# Binder design against a YbaB/EbfC family protein

The target is a YbaB/EbfC family nucleoid-associated protein from Anaplasmataceae.

Target sequence: MPFDDQKFFDLQNAIKKKLGEFRAHQEPKSFDGQSLGGRVRVKIVLSNFLEYKVQEVRVDPSVLEGEAFMVEDLIKAAFDDAFRKSVEHNKGLISSLMSFHF

Starting binder: PSEEEIVRIMIQFLRLLVEQEKSEADKEVVRQIEEMLRKAIQNRGFKENFKKVISRFEDLAEFNPSSLELAATLIIIFKVVAEFLENQ

The two are predicted to dock like this:
């Protein structure tokens, strides 16, 4: 080890503190997804980088007149849209973190 | 502090996490990260190689969103270790 056990323990605590501060600054963020021109809409909320919750699913009644597989595909597409937005947002956070400390 | 010194300390911390982890899946992820970091030192230009490691986790995010948390964790560990060594 490059330093004594006490210094390594202090480093471990510093890492835990900084990770905790980073997570505490991650306010919950919502992402809206849609398909079929907004007739199917979903809202998801992301917290702590990993905890997704579905907040809302709205399906226009006109969509329910179609075949079940089409409704299912449109709902999936709306979720894919919301998820994609959340991933792009989080990639932006990583890029910012990377650029400030190298 | 040299990039090699920083990475060796990061690896020591990752090994400690393996000892504390309760799930075999988490232990395997940590071992894979350790291996990638060791390879990054071997080829010189650690910062460029580390960026490639982070980029791989970003590419995986479409299928495994937890990879972004791992990327953030690695960046934060590097920063804290580098700062700690500079202040010693």
């Amino acid at each position: 080890m490059p330093f004594d056990d006490q210094k390594f323990f202090d480093l471990q605590n510093a890492i835990k503190k900084k990770l905790g501060e980073f997570r505490a600054h991650q306010e919950p963020k919502s992402f809206d997804g849609q398909s079929l021109g907004g007739r199917v809409r979903v809202k998801i909320v992301l917290s702590n980088f990993l905890e997704y919750k579905v907040q809302e699913v709205r399906v226009d009644p006109s969509v329910l007149e179609g075949e079940a597989f089409m409704v299912e595909d449109l709902i999936k597409a709306a979720f894919d849209d919301a998820f994609r937005k959340s991933v792009e947002h989080n990639k932006g956070l990583i890029s910012s973190l990377m650029s400030f400390h190298f | 502090p040299s990039e090699e010194e920083i990475v060796r300390i990061m690896i020591q911390f990752l090994r400690l996490l393996v000892e504390q982890e309760k799930s075999e899946a988490d232990k395997e992820v940590v071992r894979q990260i350790e291996e990638m970091l060791r390879k990054a030192i071997q080829n010189r230009g650690f910062k460029e190689n580390f960026k490639k490691v982070i980029s791989r986790f970003e590419d995986l995010a479409e299928f495994n969103p937890s990879s972004l948390e791992l990327a953030a964790t690695l960046i934060i560990i590097f920063k804290v270790v580098a700062e700690f060594l500079e202040n010693q």

All structures are computed, and every effect on binding is a judgment from the modelled interface, not a measurement.

## Helices 4 and 1 of the binder

The first mutant is A72->I, in binder helix 4, where the alanine touches target F22 and F49. It ranks about level with the starting design, which remains the reference. Isoleucine keeps F22 and reaches target L50, L93 and L97, but the binder's contacts with F49 disappear, so gains and losses may cancel.

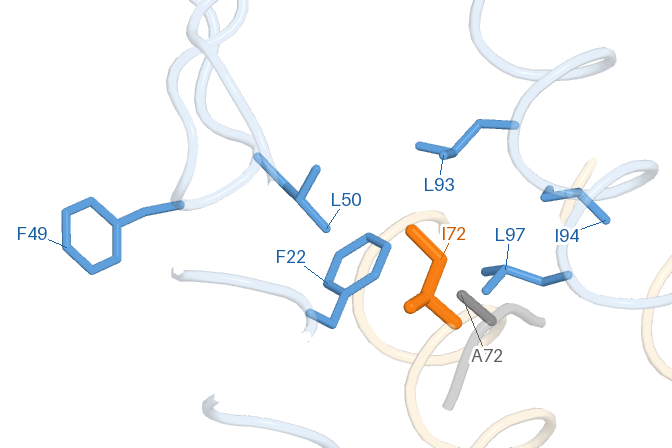
A72->I near target F22, F49, L93 and L97, with the old side chain gray, the new one orange and target residues blue. Throughout, dashed lines are the polar contacts of just the one model drawn; the text follows the consensus of the predictions, so the two can differ.

I9->L/Q12->R/E21->H alters helix 1, where I9 rests on target F3, Q12 meets target F8, and E21 has no lasting partner. The mutant is predicted to boost binding and becomes the reference. L9 adds target F8 and L11, R12 keeps F8 and forms a salt bridge with target D5, and H21 stays off the interface. Wider nonpolar contact and the charge pair are plausible causes, though neither is isolated.

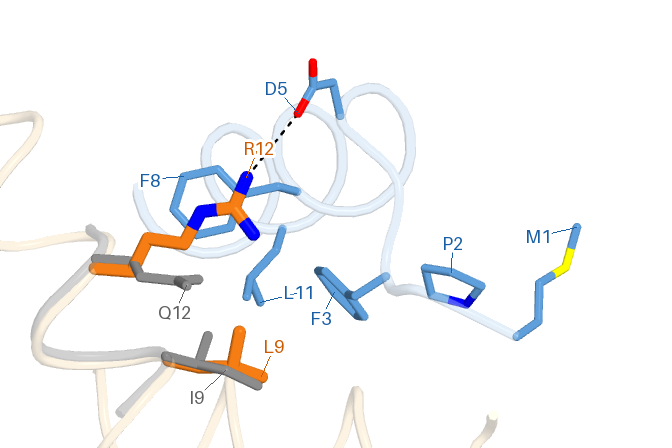
I9->L and Q12->R beside target F3, D5, F8 and L11.

## The middle of helix 4

In T73->S/I75->T/F78->Y, the original side chains touch target L19, L97/M98/F100 and F100/F102, respectively. Predicted binding is weaker. S73 only grazes L19, T75 loses F100, and Y78 shifts to target H101. Smaller, more polar side chains probably cover this greasy surface less well, but the edits cannot be separated.

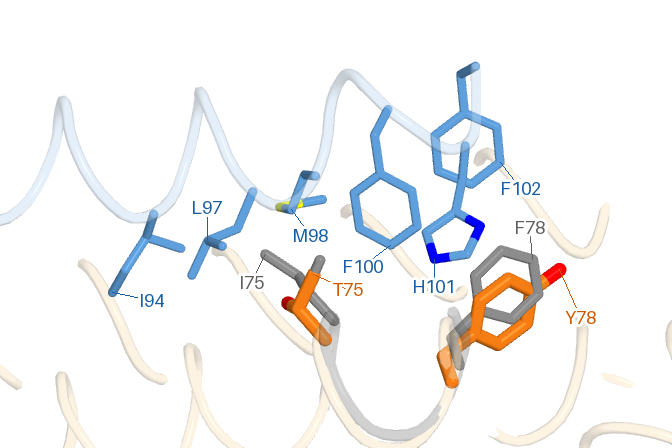
I75->T and F78->Y with target L97, M98, F100, H101 and F102.

I76->V shortens a side chain lying against target K18, L19 and F22. This mutant ranks worse. Valine retains K18 and L19 but falls short of F22, suggesting that isoleucine's extra carbon matters for reaching the ring.

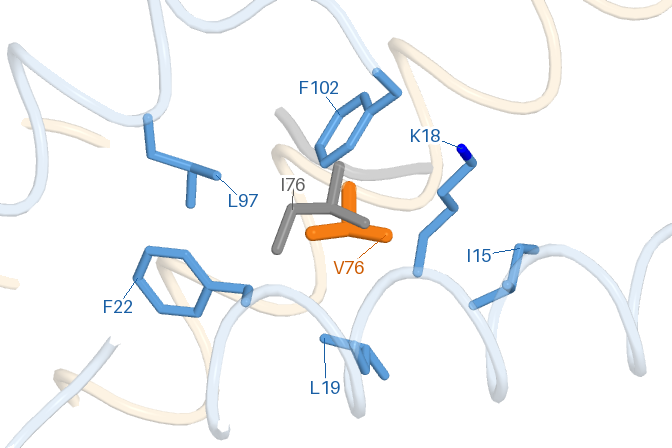
I76->V facing target K18, L19 and F22.

I75->N/I76->R/K79->F replaces both of those isoleucines and a lysine that touches target F100 and hydrogen-bonds to the backbone of target L97. It is predicted to impair binding severely. The binder cannot be placed reliably, so its new contacts are unknown. An amide and a charge in place of hydrophobic side chains are the likely trouble.

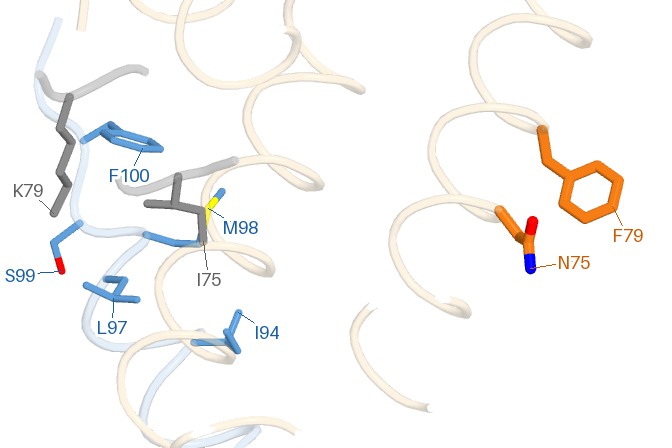
I75->N and K79->F overlaid on the reference pose, near target L97, M98 and F100.

K79->F alone replaces the same partner of target L97 and F100. Predicted binding is essentially unchanged, and the reference stands. Phenylalanine settles against target H101 and F102, perhaps offsetting the lost hydrogen bond. That points to the edits at 75 and 76 as the previous mutant's problem.

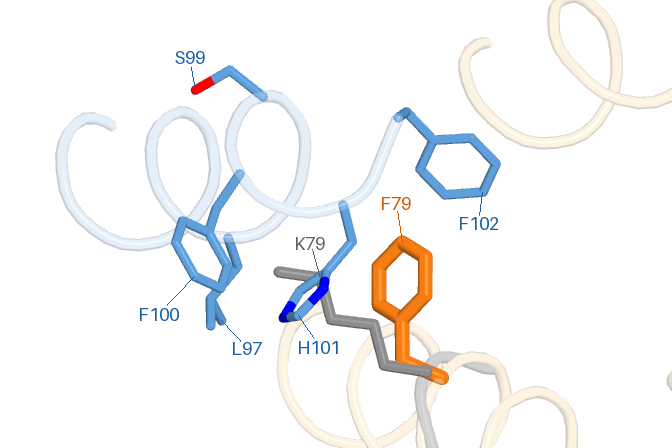
K79->F among target L97, F100, H101 and F102.

## Helix 4 and neighbouring helix 3

F50->L/E69->Q/I76->V again shortens the side chain at target K18, L19 and F22. Binder F50, in helix 3, touches target M98 and F100, while E69 forms a salt bridge with target R23 and meets target F49 and L50. The mutant ranks far worse, with no dependable placement on the target. I76->V is unfavorable alone, and the other edits may compound it.

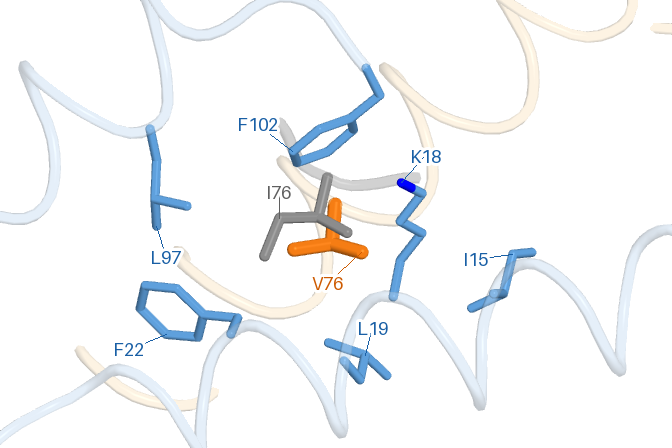
I76->V with target I15, K18, L19 and F22.

A72->I/F78->Y/K79->L changes the residues touching target F22/F49, F100/F102 and L97/F100, respectively. It is predicted to improve binding and takes over as the reference. I72 now sits among target F22, N90, L93 and I94, Y78 meets F102, and L79 meets H101. Binder P65 and L68 also gain target V87 and I94. Broader hydrophobic packing may explain the gain, but A72->I made little difference alone in the starting design, so the credit stays with the combination.

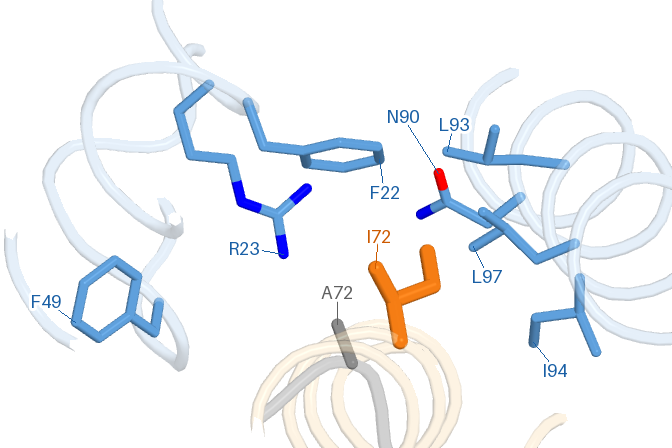
A72->I surrounded by target F22, F49, N90, L93 and I94.

## Helix 3 and its surroundings

K47->Y/F50->L/E58->M edits two residues touching target F102 and, at 58, one touching target I94. Predicted binding is much weaker. Those contacts all survive and M58 adds target K91, although binder P65 and L68 lose target V87. The contacts do little to explain so large a drop.

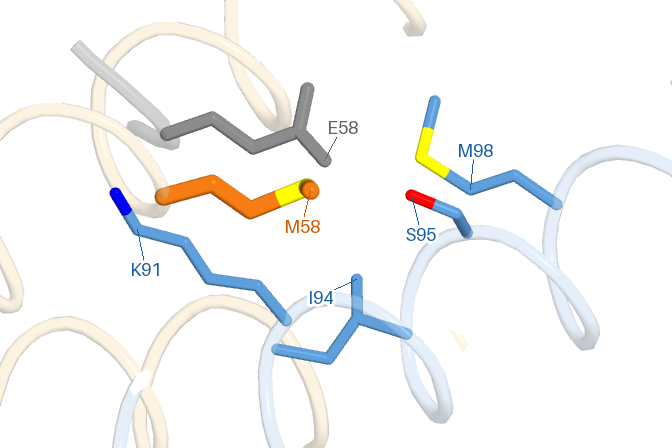
E58->M near target K91, I94 and M98.

I54->V trims a side chain resting on target M98. The mutant ranks about the same and is not carried forward. Valine still reaches M98, so the extra carbon seems dispensable here, unlike at 76.

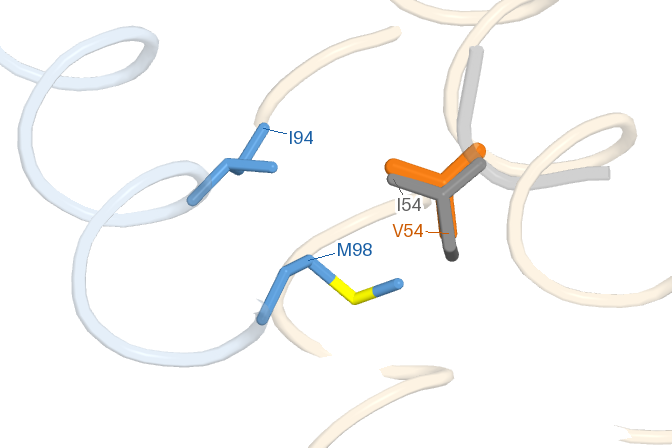
I54->V beside target I94 and M98.

F13->K/F50->I/Q88->F spans the binder: F13 lies against target Q12 and I15, F50 touches target F102, and the terminal Q88 brushes target K7. It is predicted to diminish binding sharply, and the modelled arrangement is too uncertain to read. Losing aromatic surface at 13 and 50 is a plausible cause. Every mutant that replaces F50 fares badly, though always with other edits present.

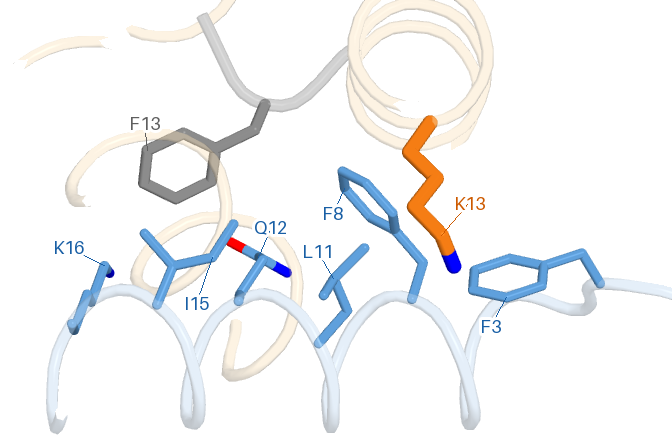
F13->K overlaid on the reference pose, near target F8, Q12 and I15.

## Around the start of helix 4

E69->G removes a side chain that forms a salt bridge with target R23, touches target L46 and Y52, and hydrogen-bonds to target Y52 and N90. The mutant ranks better and is the new reference. Glycine makes only glancing contact with target F49 and L50, but binder S66 gains a hydrogen bond to the L50 backbone, P65 reaches Y52, and I75 reaches target I94. Removing the glutamate may let the helix seat more snugly or avoid the cost of partly burying a charge.

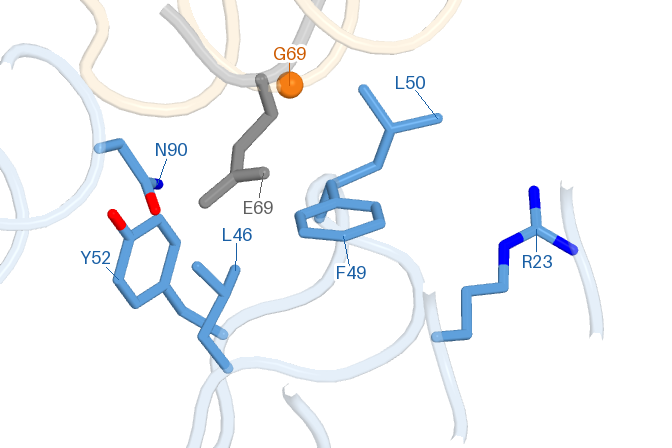
E69->G amid target R23, L46, F49, L50, Y52 and N90.

In E5->D/F57->A/A61->V, only A61 starts with a consistent partner, target V87. Predicted binding is far weaker. V61 only skims target V87 and N90, while helix 1 loses its contacts from L9 to target L11, R12 to target D5, and L16 to target Q12. A new salt bridge from binder E62 to target K91 does not compensate. F57 may support the binder's own fold, but that is an inference.

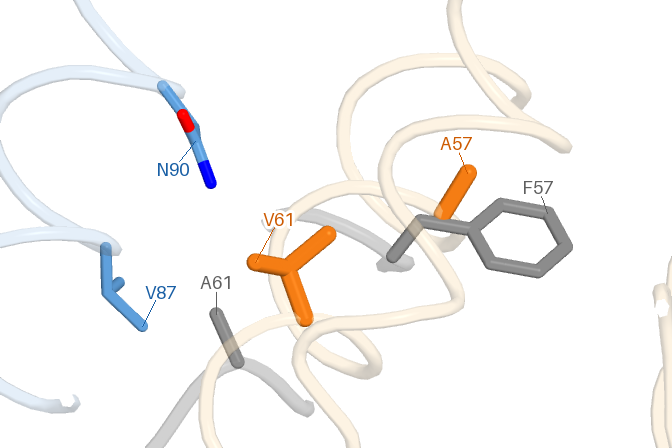
A61->V and F57->A, with target V87 and N90.

## Facing the target's C-terminal end

K51->E reverses the charge of a helix 3 residue that touches target M98 and F102 and hydrogen-bonds to the F102 backbone. The edit is predicted to impair binding. Glutamate keeps only M98, and the bond from binder S66 to target L50 also goes. F102 ends the target sequence shown, so its terminal carboxylate probably attracts lysine and repels glutamate.

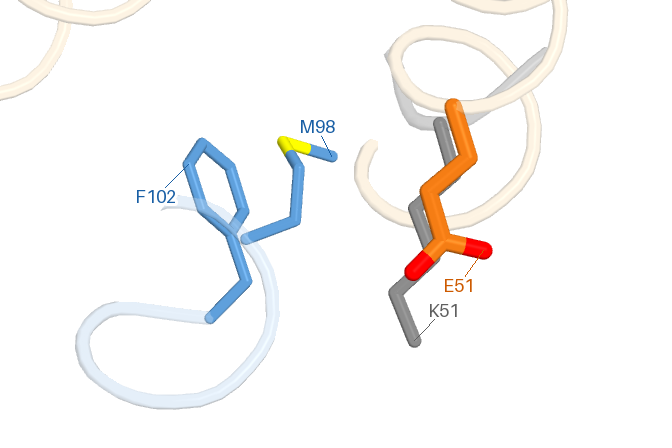
K51->E next to target M98 and F102.

I72->F/I75->F/L79->N replaces the residues touching target F22/F49/N90/L93/I94, I94/L97/M98 and H101, respectively. The mutant ranks much worse and yields no trustworthy binding mode. The two rings may overfill spaces that suit isoleucine, though the asparagine could also contribute.

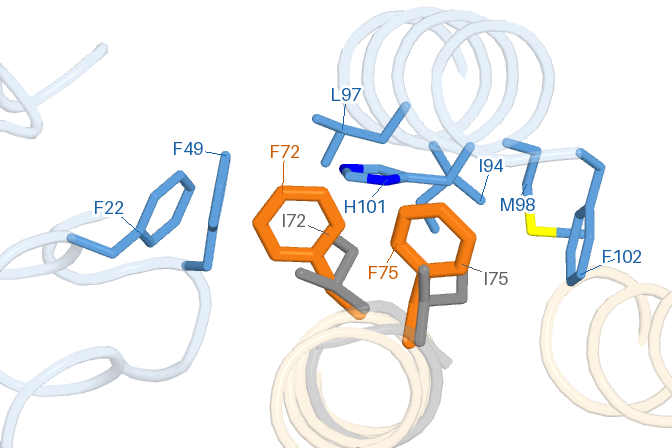
I72->F and I75->F with target F22, F49, I94, L97 and M98.

I75->W enlarges only the side chain against target I94, L97 and M98. It is predicted to diminish binding greatly. Tryptophan keeps L97 and M98 and trades I94 for target F102. Meanwhile, binder F50 loses F102, K51 loses its backbone hydrogen bond, and E58 loses I94. The bulky ring appears to crowd helix 3 away from its partners.

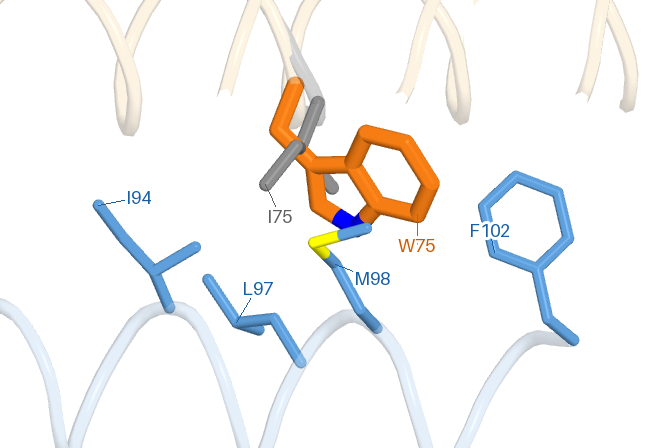
I75->W among target I94, L97, M98 and F102.

## The interface as a whole

The best design carries I9->L/Q12->R/E21->H/E69->G/A72->I/F78->Y/K79->L. It ranks far better than the start, and its interface is predicted with confidence.

Final binder: PSEEEIVRLMIRFLRLLVEQHKSEADKEVVRQIEEMLRKAIQNRGFKENFKKVISRFEDLAEFNPSSLGLAITLIIIYLVVAEFLENQ

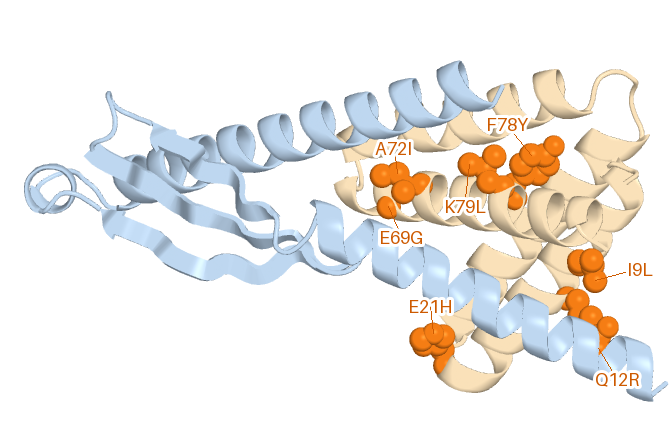
The final complex, with the target pale blue, the binder pale orange and the changed side chains as orange spheres.

The predictions favor a largely hydrophobic helix 4 lying between the target's L11–F22 and V87–F102 stretches. Binder positions 75 and 76 have the clearest preferences: isoleucine at 75 against target I94, L97 and M98, and isoleucine at 76, long enough to reach target F22. Isoleucine at 72 is favored in combination with Y78 and L79. At 69, glycine is preferred to glutamate despite the lost salt bridge.

On the flanks, the predictions favor lysine at binder position 51 near the target's C terminus, and support keeping F50 and F13, though neither is tested alone. Binder L9 and R12, introduced with H21, suit the target's F8/L11 patch and its acidic D5. Position 54 tolerates valine, and 79 tolerates phenylalanine.

The edits to avoid are tryptophan at 75, valine at 76 and glutamate at 51. On evidence from combined edits only, the predictions also disfavor polar side chains at 75 and 76 and paired aromatic rings at 72 and 75.